# Reshaping a nanobody against FliT

Our target was the flagellar protein FliT, from Bacillaceae: MSAVKILLEITKNLFDHVSKGLPKEEREPYIERLNELLDQRQAIMDKLPSEYSDEDQRMGQMIVKMNETIEPLLVRQFEEIKHNLSMMKKKKEKNVQYANPYQTLSADGMYFDKKN

Our starting binder was a 125-residue nanobody: QVQLVETGGGLVQAGGSLRLSCAASGRTKRLAGMAWFRQAPGTEREFVALIRVWLDPLYADSVKGRFVISRDNDKNMAYLQMNSLKSEDTAIYYCGARGWGLRSSGVSEEDFQYWGQGTQVTVSS

Predicted complex (target, then binder):
């Protein structure tokens, strides 16, 4: 299975997960699964080839289209988690870990290489 | 951590051509797009061209038909072929890059996380 096909499958799973929305109760399992999916996605991105077949190209365009839907949903969920953190002061250490899933998932790992 | 280094700038007469190169080093497999921006004195940095994985390149209207962006993923290079240069193309040209995050588009300066030092292009009349 090509790396692009694996990435498409992970992206579909991520799409389905974020489409369920942030639950009102027991948010920790939801956030844990979200982090797992984003970690899997990041791992396969590191294995992408330099050249793409026509099939890989078509799958890549599907991935980009799904990302356009996923991104606003994640931003919205992040803002809700951040709002809940401001309301739950005495759990700030735990909520800081969950309140920035964007930073946990890809942005910091991609933008701020740990040791080059 | 990604470092970008631009080369290929210089002085050229109007109507001439230059090719800019941007070499990326570091964790370059995490890059999903590379772009060129430019800044003339007294202006804000403006978008010139963007090349993305799996999508067609994008160009600013002012350069369409004259400039061509390309890349070599094996060498981690992006190129800007600039043809039919005009005096208004005079600027410092910056290479920008962005990672694979979930952001799908954007041609604003804030959509790019890594920047080179810039290379001067001067077009004389």
């Amino acid at each position: 299975m090509s790396a692009v096909k694996i990435l498409l499958e992970i992206t579909k799973n991520l799409f389905d997960h974020v489409s369920k929305g942030l639950p009102k109760e027991e948010r920790e399992p939801y956030i844990e699964r979200l982090n797992e999916l984003l970690d899997q996605r990041q791992a396969i991105m590191d294995k992408l080839p330099s050249e793409y077949s026509d099939e890989d190209q078509r799958m890549g365009q599907m991935i980009v289209k799904m990302n356009e839907t996923i991104e606003p949903l994640l931003v919205r969920q992040f803002e809700e988690i951040k709002h809940n953190l401001s309301m739950m002061k005495k759990k700030k250490e735990k909520n800081v870990q969950y309140a920035n899933p964007y930073q946990t998932l890809s942005a910091d790992g991609m933008y701020f290489d740990k040791k080059n | 951590q990604v470092q970008l280094v631009e080369t290929g700038g210089g002085l050229v007469q109007a109507g001439g051509s230059l090719r800019l190169s941007c070499a990326a080093s570091g964790r370059t497999k995490r890059l999903a797009g590379m772009a060129w921006f430019r800044q003339a004195p007294g202006t804000e940095r403006e978008f010139v061209a963007l090349i993305r994985v799996w999508l067609d390149p994008l160009y600013a209207d002012s350069v369409k038909g004259r400039f061509v962006i390309s890349r070599d993923n094996d060498k981690n290079m992006a190129y800007l072929q600039m043809n039919s240069l005009k005096s208004e193309d005079t600027a410092i040209y910056y290479c920008g890059a962005r990672g694979w995050g979930l952001r799908s588009s954007g041609v604003s300066e804030e959509d790019f996380q890594y920047w080179g030092q810039g290379t001067q292009v001067t077009v004389s009349s």

The site was largely helical, with the target's hydrophobic Met45, Ile63, Val64 and Ile70 among charged residues such as Asp46, Glu68 and Glu71. From the binder's CDR2, Trp54 lay against the target's Tyr52, Gly60, Ile63 and Val64. From CDR3, Trp100 covered target Met45 and Leu48, while Leu102 met target Ile70, Glu71 and Leu74.

All structures and binding outcomes here were computed, not measured. Numbering runs sequentially along each chain, without an antibody scheme. Each variant was built on the best design so far, which we'll call the baseline.

## G99N

Following G99N, predicted binding to the target was essentially unaltered. The binder's Gly99, in CDR3, had no steady contact, and the variant could not be placed reliably, so we cannot say what asparagine did. The baseline stayed.

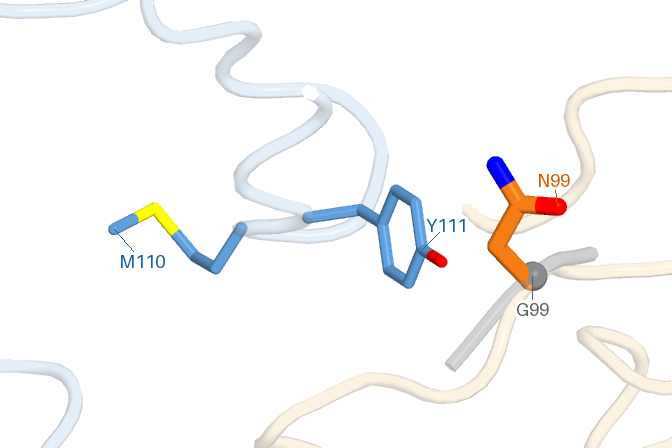
G99N near target Met110 and Tyr111, with the old side chain gray, the new one orange and target residues blue. Only one of the repeated predictions is pictured each time, with dashes for its possible hydrogen bonds; the text goes by what most predictions agree on, which may be fewer bonds.

## R30N/Q113A

Computed against the baseline, R30N/Q113A came out flat for binding. In CDR1, Arg30 had packed against target Gln42 and formed a salt bridge with Asp46, which the shorter, neutral asparagine only grazed. The pose shifted, and CDR3's Ala113 met target Asp108 and made a backbone hydrogen bond with target Ala107. Gains may have offset losses; neither swap was kept.

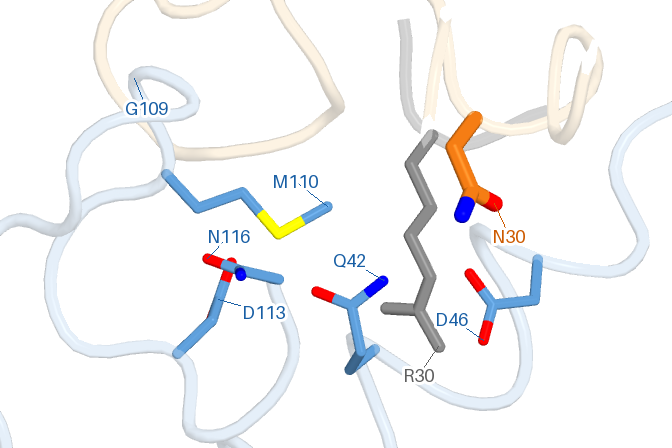
R30N, with target residues including Gln42 and Asp46.

## V53Y/Y114W

The pair V53Y/Y114W weakened predicted affinity and was dropped. CDR2's Val53 had rested against target Tyr52, while CDR3's Tyr114 had no regular partner. Both swaps added bulk, but without a trustworthy pose, contacts could not explain the loss.

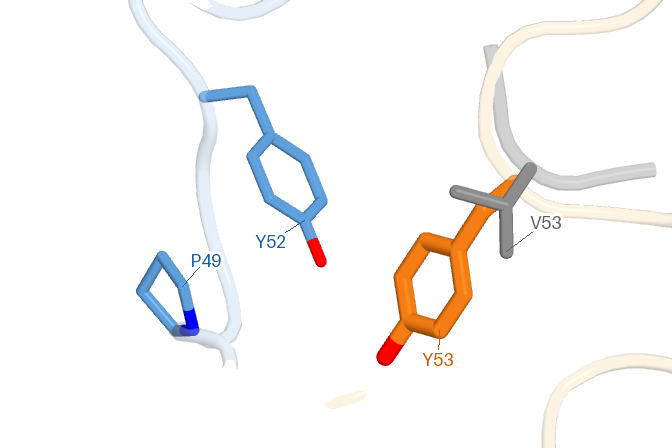
V53Y beside target Pro49 and Tyr52.

## W100L/S108R

The W100L/S108R variant was predicted to engage the target about as strongly as the baseline did. The binder's smaller Leu100 kept target Met45 but lost Leu48 in a shifted pose, and its Arg108 found no lasting partner. Apparently the large ring at position 100 was dispensable, though the baseline stood.

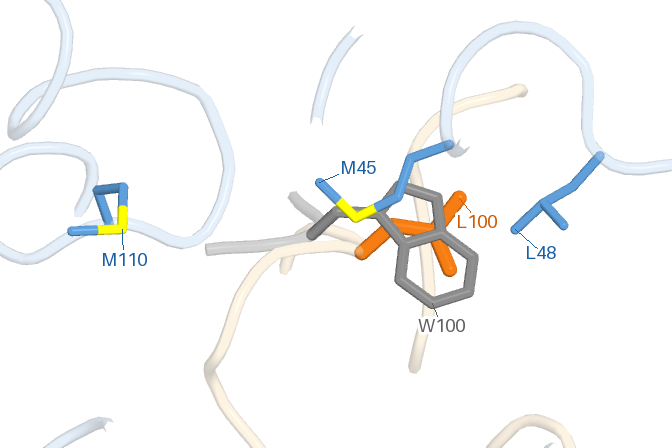
W100L with target Met45, Leu48 and Met110.

## R30S/Y114I

When R30S/Y114I was introduced, modelled binding held steady, and neither swap was retained. The binder's Ser30 gave up the salt bridge to target Asp46 and merely brushed target Tyr111; binder position 114 still had no steady contact. Losing Arg30 had again cost little, suggesting that its charge pair was not essential.

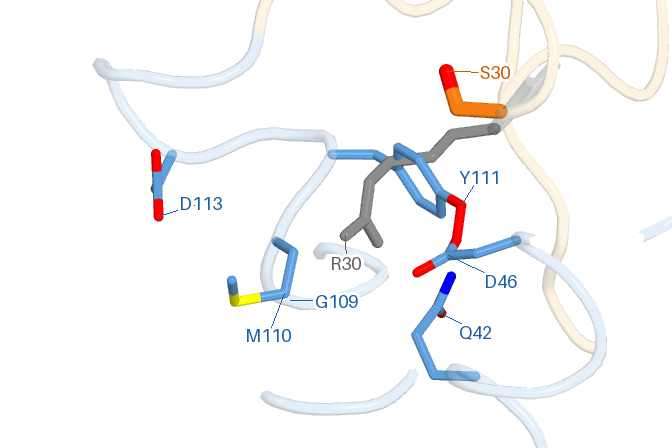
R30S, with target residues including Gln42, Asp46 and Tyr111.

## S104D

Adding S104D was predicted to make binding much tighter. CDR3's Ser104 had made a backbone hydrogen bond to target Glu71. Aspartate instead packed against target Val64 and hydrogen-bonded to Asn67, whose amide is a natural donor for a carboxylate.

The pose shifted too: binder Gly101 gained a backbone hydrogen bond to target Arg41, and binder Leu102 reached target Asn67, while binder Arg103 lost its backbone bond to target Glu71. This lone swap earned the credit, probably by reseating the loop as a whole, and gave us a new baseline.

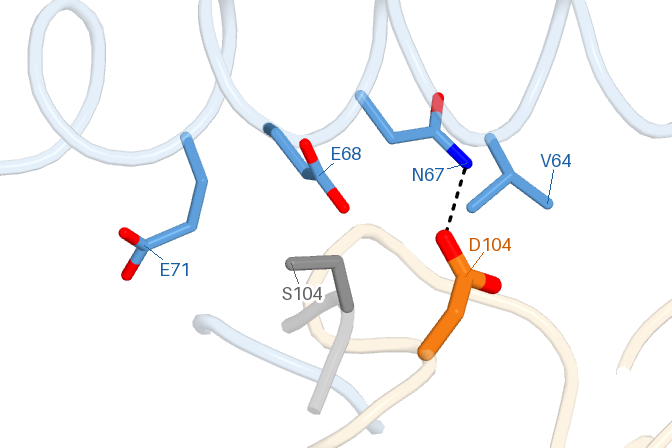
S104D among target Val64, Asn67, Glu68 and Glu71.

## W100L/S105T

Following W100L/S105T, predicted binding was sharply reduced, and the pair was discarded. The binder's Leu100 again held target Met45 without Leu48, and its Thr105 pressed on target Glu68. The pose moved, and binder Gly101 lost its bond to target Arg41. Since leucine had been tolerated earlier, threonine's extra methyl was a suspect, though not an isolated one.

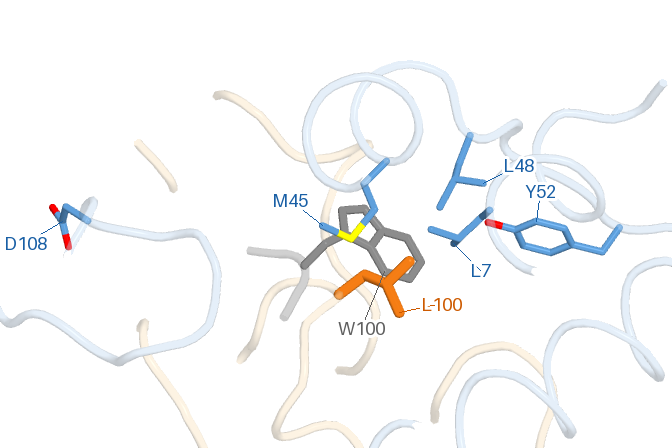
W100L, with target residues including Met45, Leu48 and Tyr52.

## R103V/S105T

For R103V/S105T, the computed outcome against the baseline was strongly negative. The binder's Val103 packed against target Glu71 as arginine had, but without the complementary charge or the backbone bond to target Asp108. Binder Thr105 made no steady contact, and in the shifted pose Leu102 left target Asn67. Both rejected pairs containing S105T had fared badly, hinting that the loop disliked branching there.

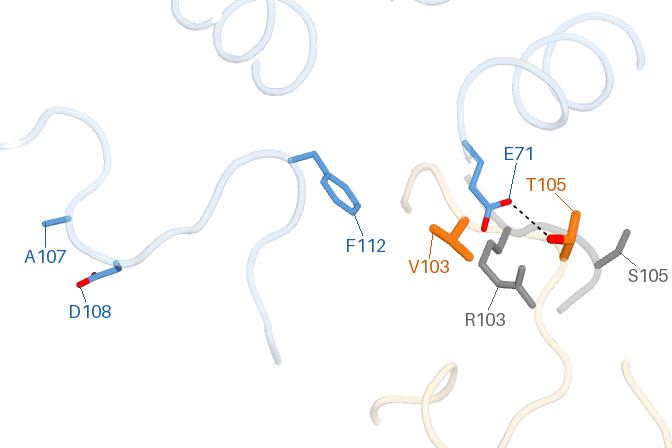
R103V/S105T with target Glu71, Ala107, Asp108 and Phe112.

## R52H/E110S

As for R52H/E110S, it improved predicted affinity and became the baseline. Neither binder position had made steady contact; now His52 in CDR2 skimmed target Val64, and Ser110 in CDR3 skimmed target Asp108. Binder Val53 gained a backbone hydrogen bond to target Gln57, while framework Asn73 lost one to target Ser50. Histidine may have helped CDR2 settle, or removing glutamate may have eased repulsion from target Asp108.

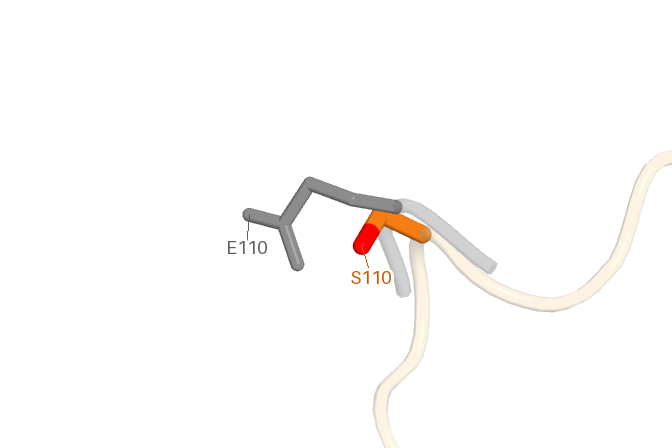
E110S, with no target residue close enough to draw.

## W54Y/L102R

The W54Y/L102R variant was predicted to engage the target far less strongly than the baseline, and was set aside. The binder's Trp54 had covered a patch including target Val4, Tyr52, Ile63 and Val64, and its Leu102 had lain against target Ile70 and its neighbours. No reliable pose emerged, but a smaller ring and a new charge plausibly suited those nonpolar contacts poorly.

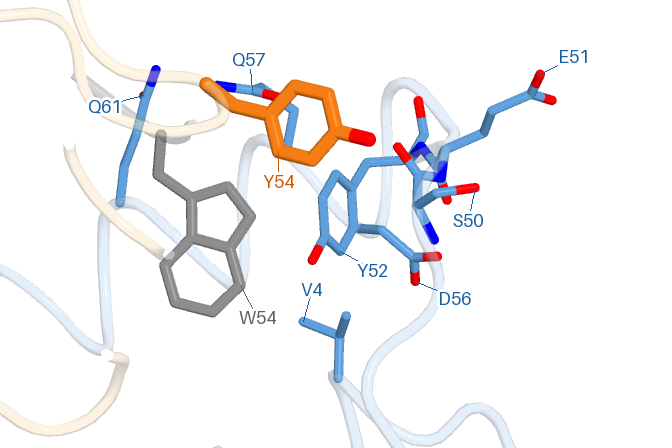
W54Y laid onto the earlier design's pose, with target residues including Val4, Tyr52 and Gln57.

## W54Q

When W54Q was introduced alone, modelled binding declined steeply, so tryptophan stayed. The variant had no dependable pose, but it did isolate binder position 54. Polar, flexible glutamine presumably could not replace the broad ring that had lain over target Gly60 and the surrounding hydrophobic side chains.

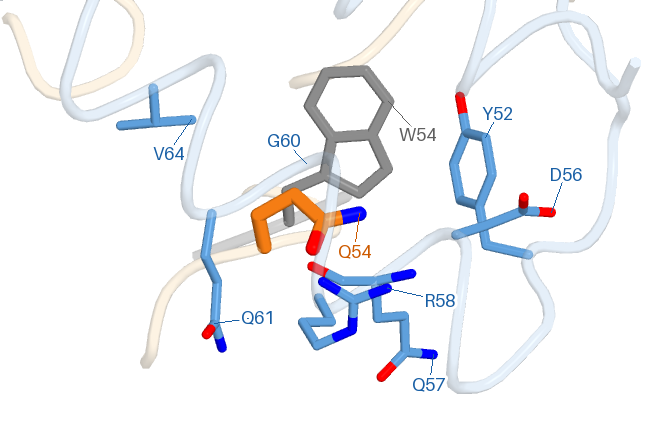
W54Q, with target residues including Tyr52, Gly60 and Val64.

## W100L/E109P

Adding W100L/E109P was predicted to tighten binding, and both swaps were carried forward. The binder's Leu100 only grazed target Met45 and Leu48, where tryptophan had packed, and Pro109, like the glutamate it replaced, had no steady contact. Binder Ser105 gained a hydrogen bond to target Glu68, while binder Val53 and Asp104 lost theirs to target Gln57 and Asn67.

These contacts did not readily explain the gain. Proline may have stiffened CDR3, or the lost charge may have helped near an acidic surface, but neither swap was tested alone.

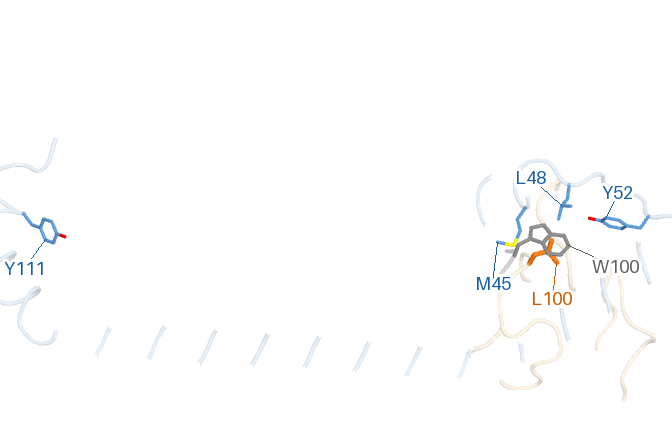
W100L with target Met45, Leu48, Tyr52 and Tyr111.

## V107I/S110E

Following V107I/S110E, predicted binding was about the same, and the baseline remained. Neither CDR3 position held the target before or after, although the pose shifted and binder Arg30 packed against target Asp46. Restoring glutamate cost little, hinting that His52 had mattered more in R52H/E110S.

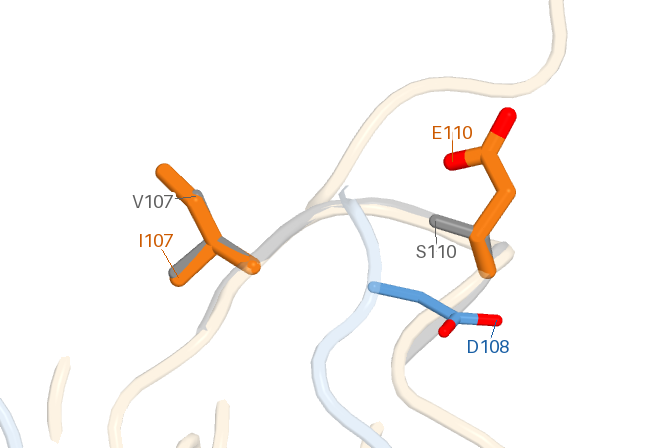
V107I/S110E near target Asp108, with the old binder laid onto the new pose.

## S105W

Computed against the baseline, S105W was strongly negative for binding and was not kept. The binder's Ser105 had hydrogen-bonded to target Glu68; tryptophan traded that bond for packing on target Asn67 and Glu68. Alongside the threonine variants, this suggested that small size mattered here as well as a hydroxyl.

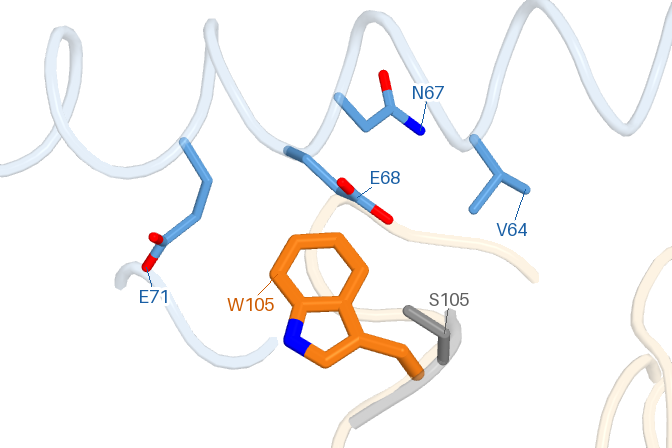
S105W among target Val64, Asn67, Glu68 and Glu71.

## H52R/V53T

The combination H52R/V53T greatly weakened predicted affinity and was dropped. The binder's His52 had no steady contact in this baseline, while its Val53 leaned on target Tyr52. Restoring a long, charged side chain or making its neighbour polar could have unsettled CDR2, but the pose was too uncertain to tell.

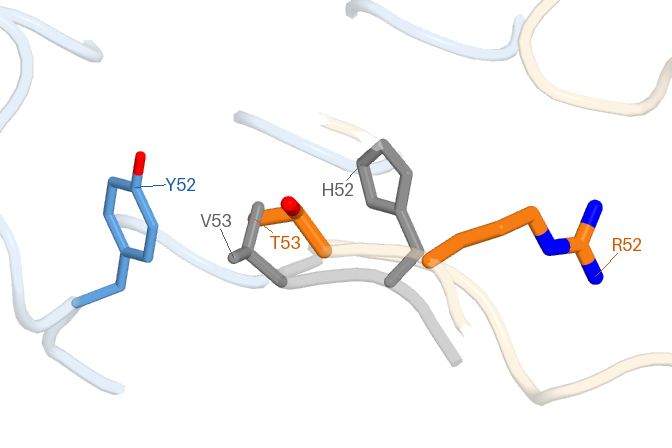
H52R/V53T beside target Tyr52.

## V53I/S105I

The V53I/S105I variant engaged the target far less strongly in the prediction, leaving the baseline in place. Binder Ile53 still met target Tyr52, but binder Ile105 replaced the hydrogen bond to target Glu68 with packing. The shifted pose regained hydrogen bonds from binder Asn73 and Asp104, to no avail. Enlarging position 105 again seemed the likelier cause.

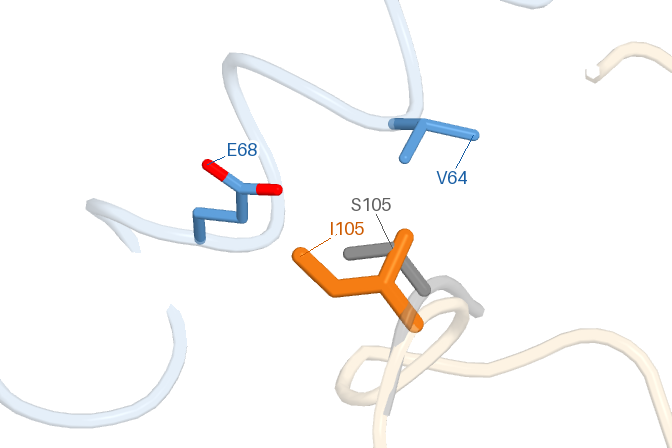
S105I with target Val64 and Glu68.

## L55Y/L102W

When L55Y/L102W was introduced, predicted binding declined, so both leucines stayed. CDR2's Tyr55 kept target Val64 and added Gln61. CDR3's Trp102 kept target Asn67, Ile70 and Glu71 and added Leu14, Leu38, Arg41 and Leu74. The wider contacts did not explain the loss; perhaps the rings fitted only with strain.

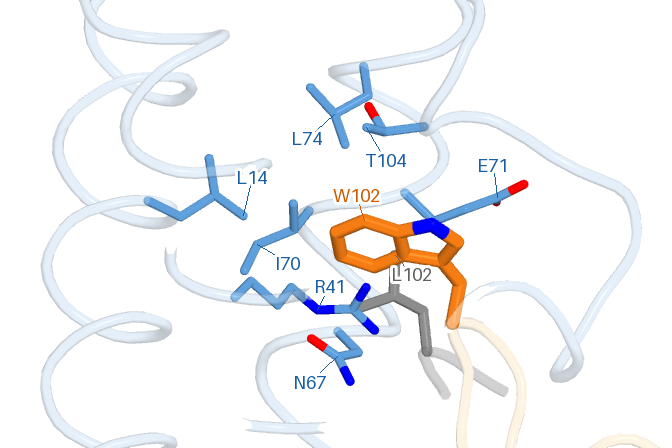
L102W, with target residues including Leu14, Arg41, Ile70 and Leu74.

## R52H/W100L/S104D/E109P/E110S

The best design overall carried these five swaps, had a confidently modelled interface and was predicted to bind far better than the start: QVQLVETGGGLVQAGGSLRLSCAASGRTKRLAGMAWFRQAPGTEREFVALIHVWLDPLYADSVKGRFVISRDNDKNMAYLQMNSLKSEDTAIYYCGARGLGLRDSGVSPSDFQYWGQGTQVTVSS

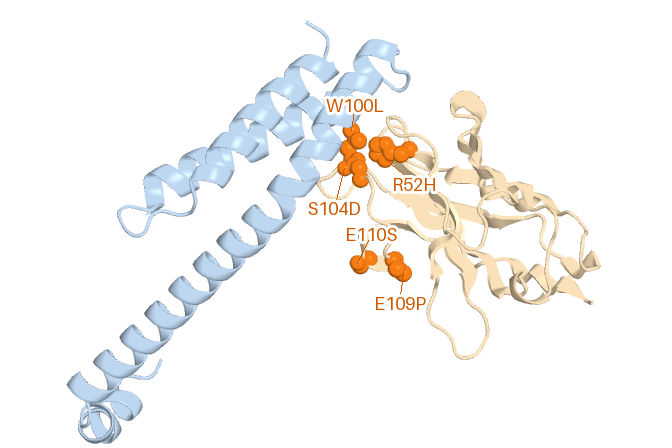
The whole final complex, with the target pale blue, the binder pale orange and side chains that differ from the start as orange spheres.

So what did this target want? In CDR2, the predictions favored tryptophan at 54, spread over target Tyr52, Gly60, Ile63 and Val64 and flanked by the binder's modest hydrophobic Val53 and Leu55. In CDR3, they favored leucine at 102 against target Ile70, aspartate at 104 beside target Val64, and a small serine at 105 hydrogen-bonding to target Glu68. Binder Gly101 added backbone bonds to target Arg41 and Asn67, and binder Arg103 lay against target Glu71.

The binder's His52, Leu100, Pro109 and Ser110 were favored only as members of pairs, and its Arg30 salt bridge appeared optional. The predictions argued against replacing Trp54 or enlarging Ser105 and, less cleanly, against changing Val53 or putting charge or a large ring at binder position 102. Touching more of the target was not enough to improve predicted binding.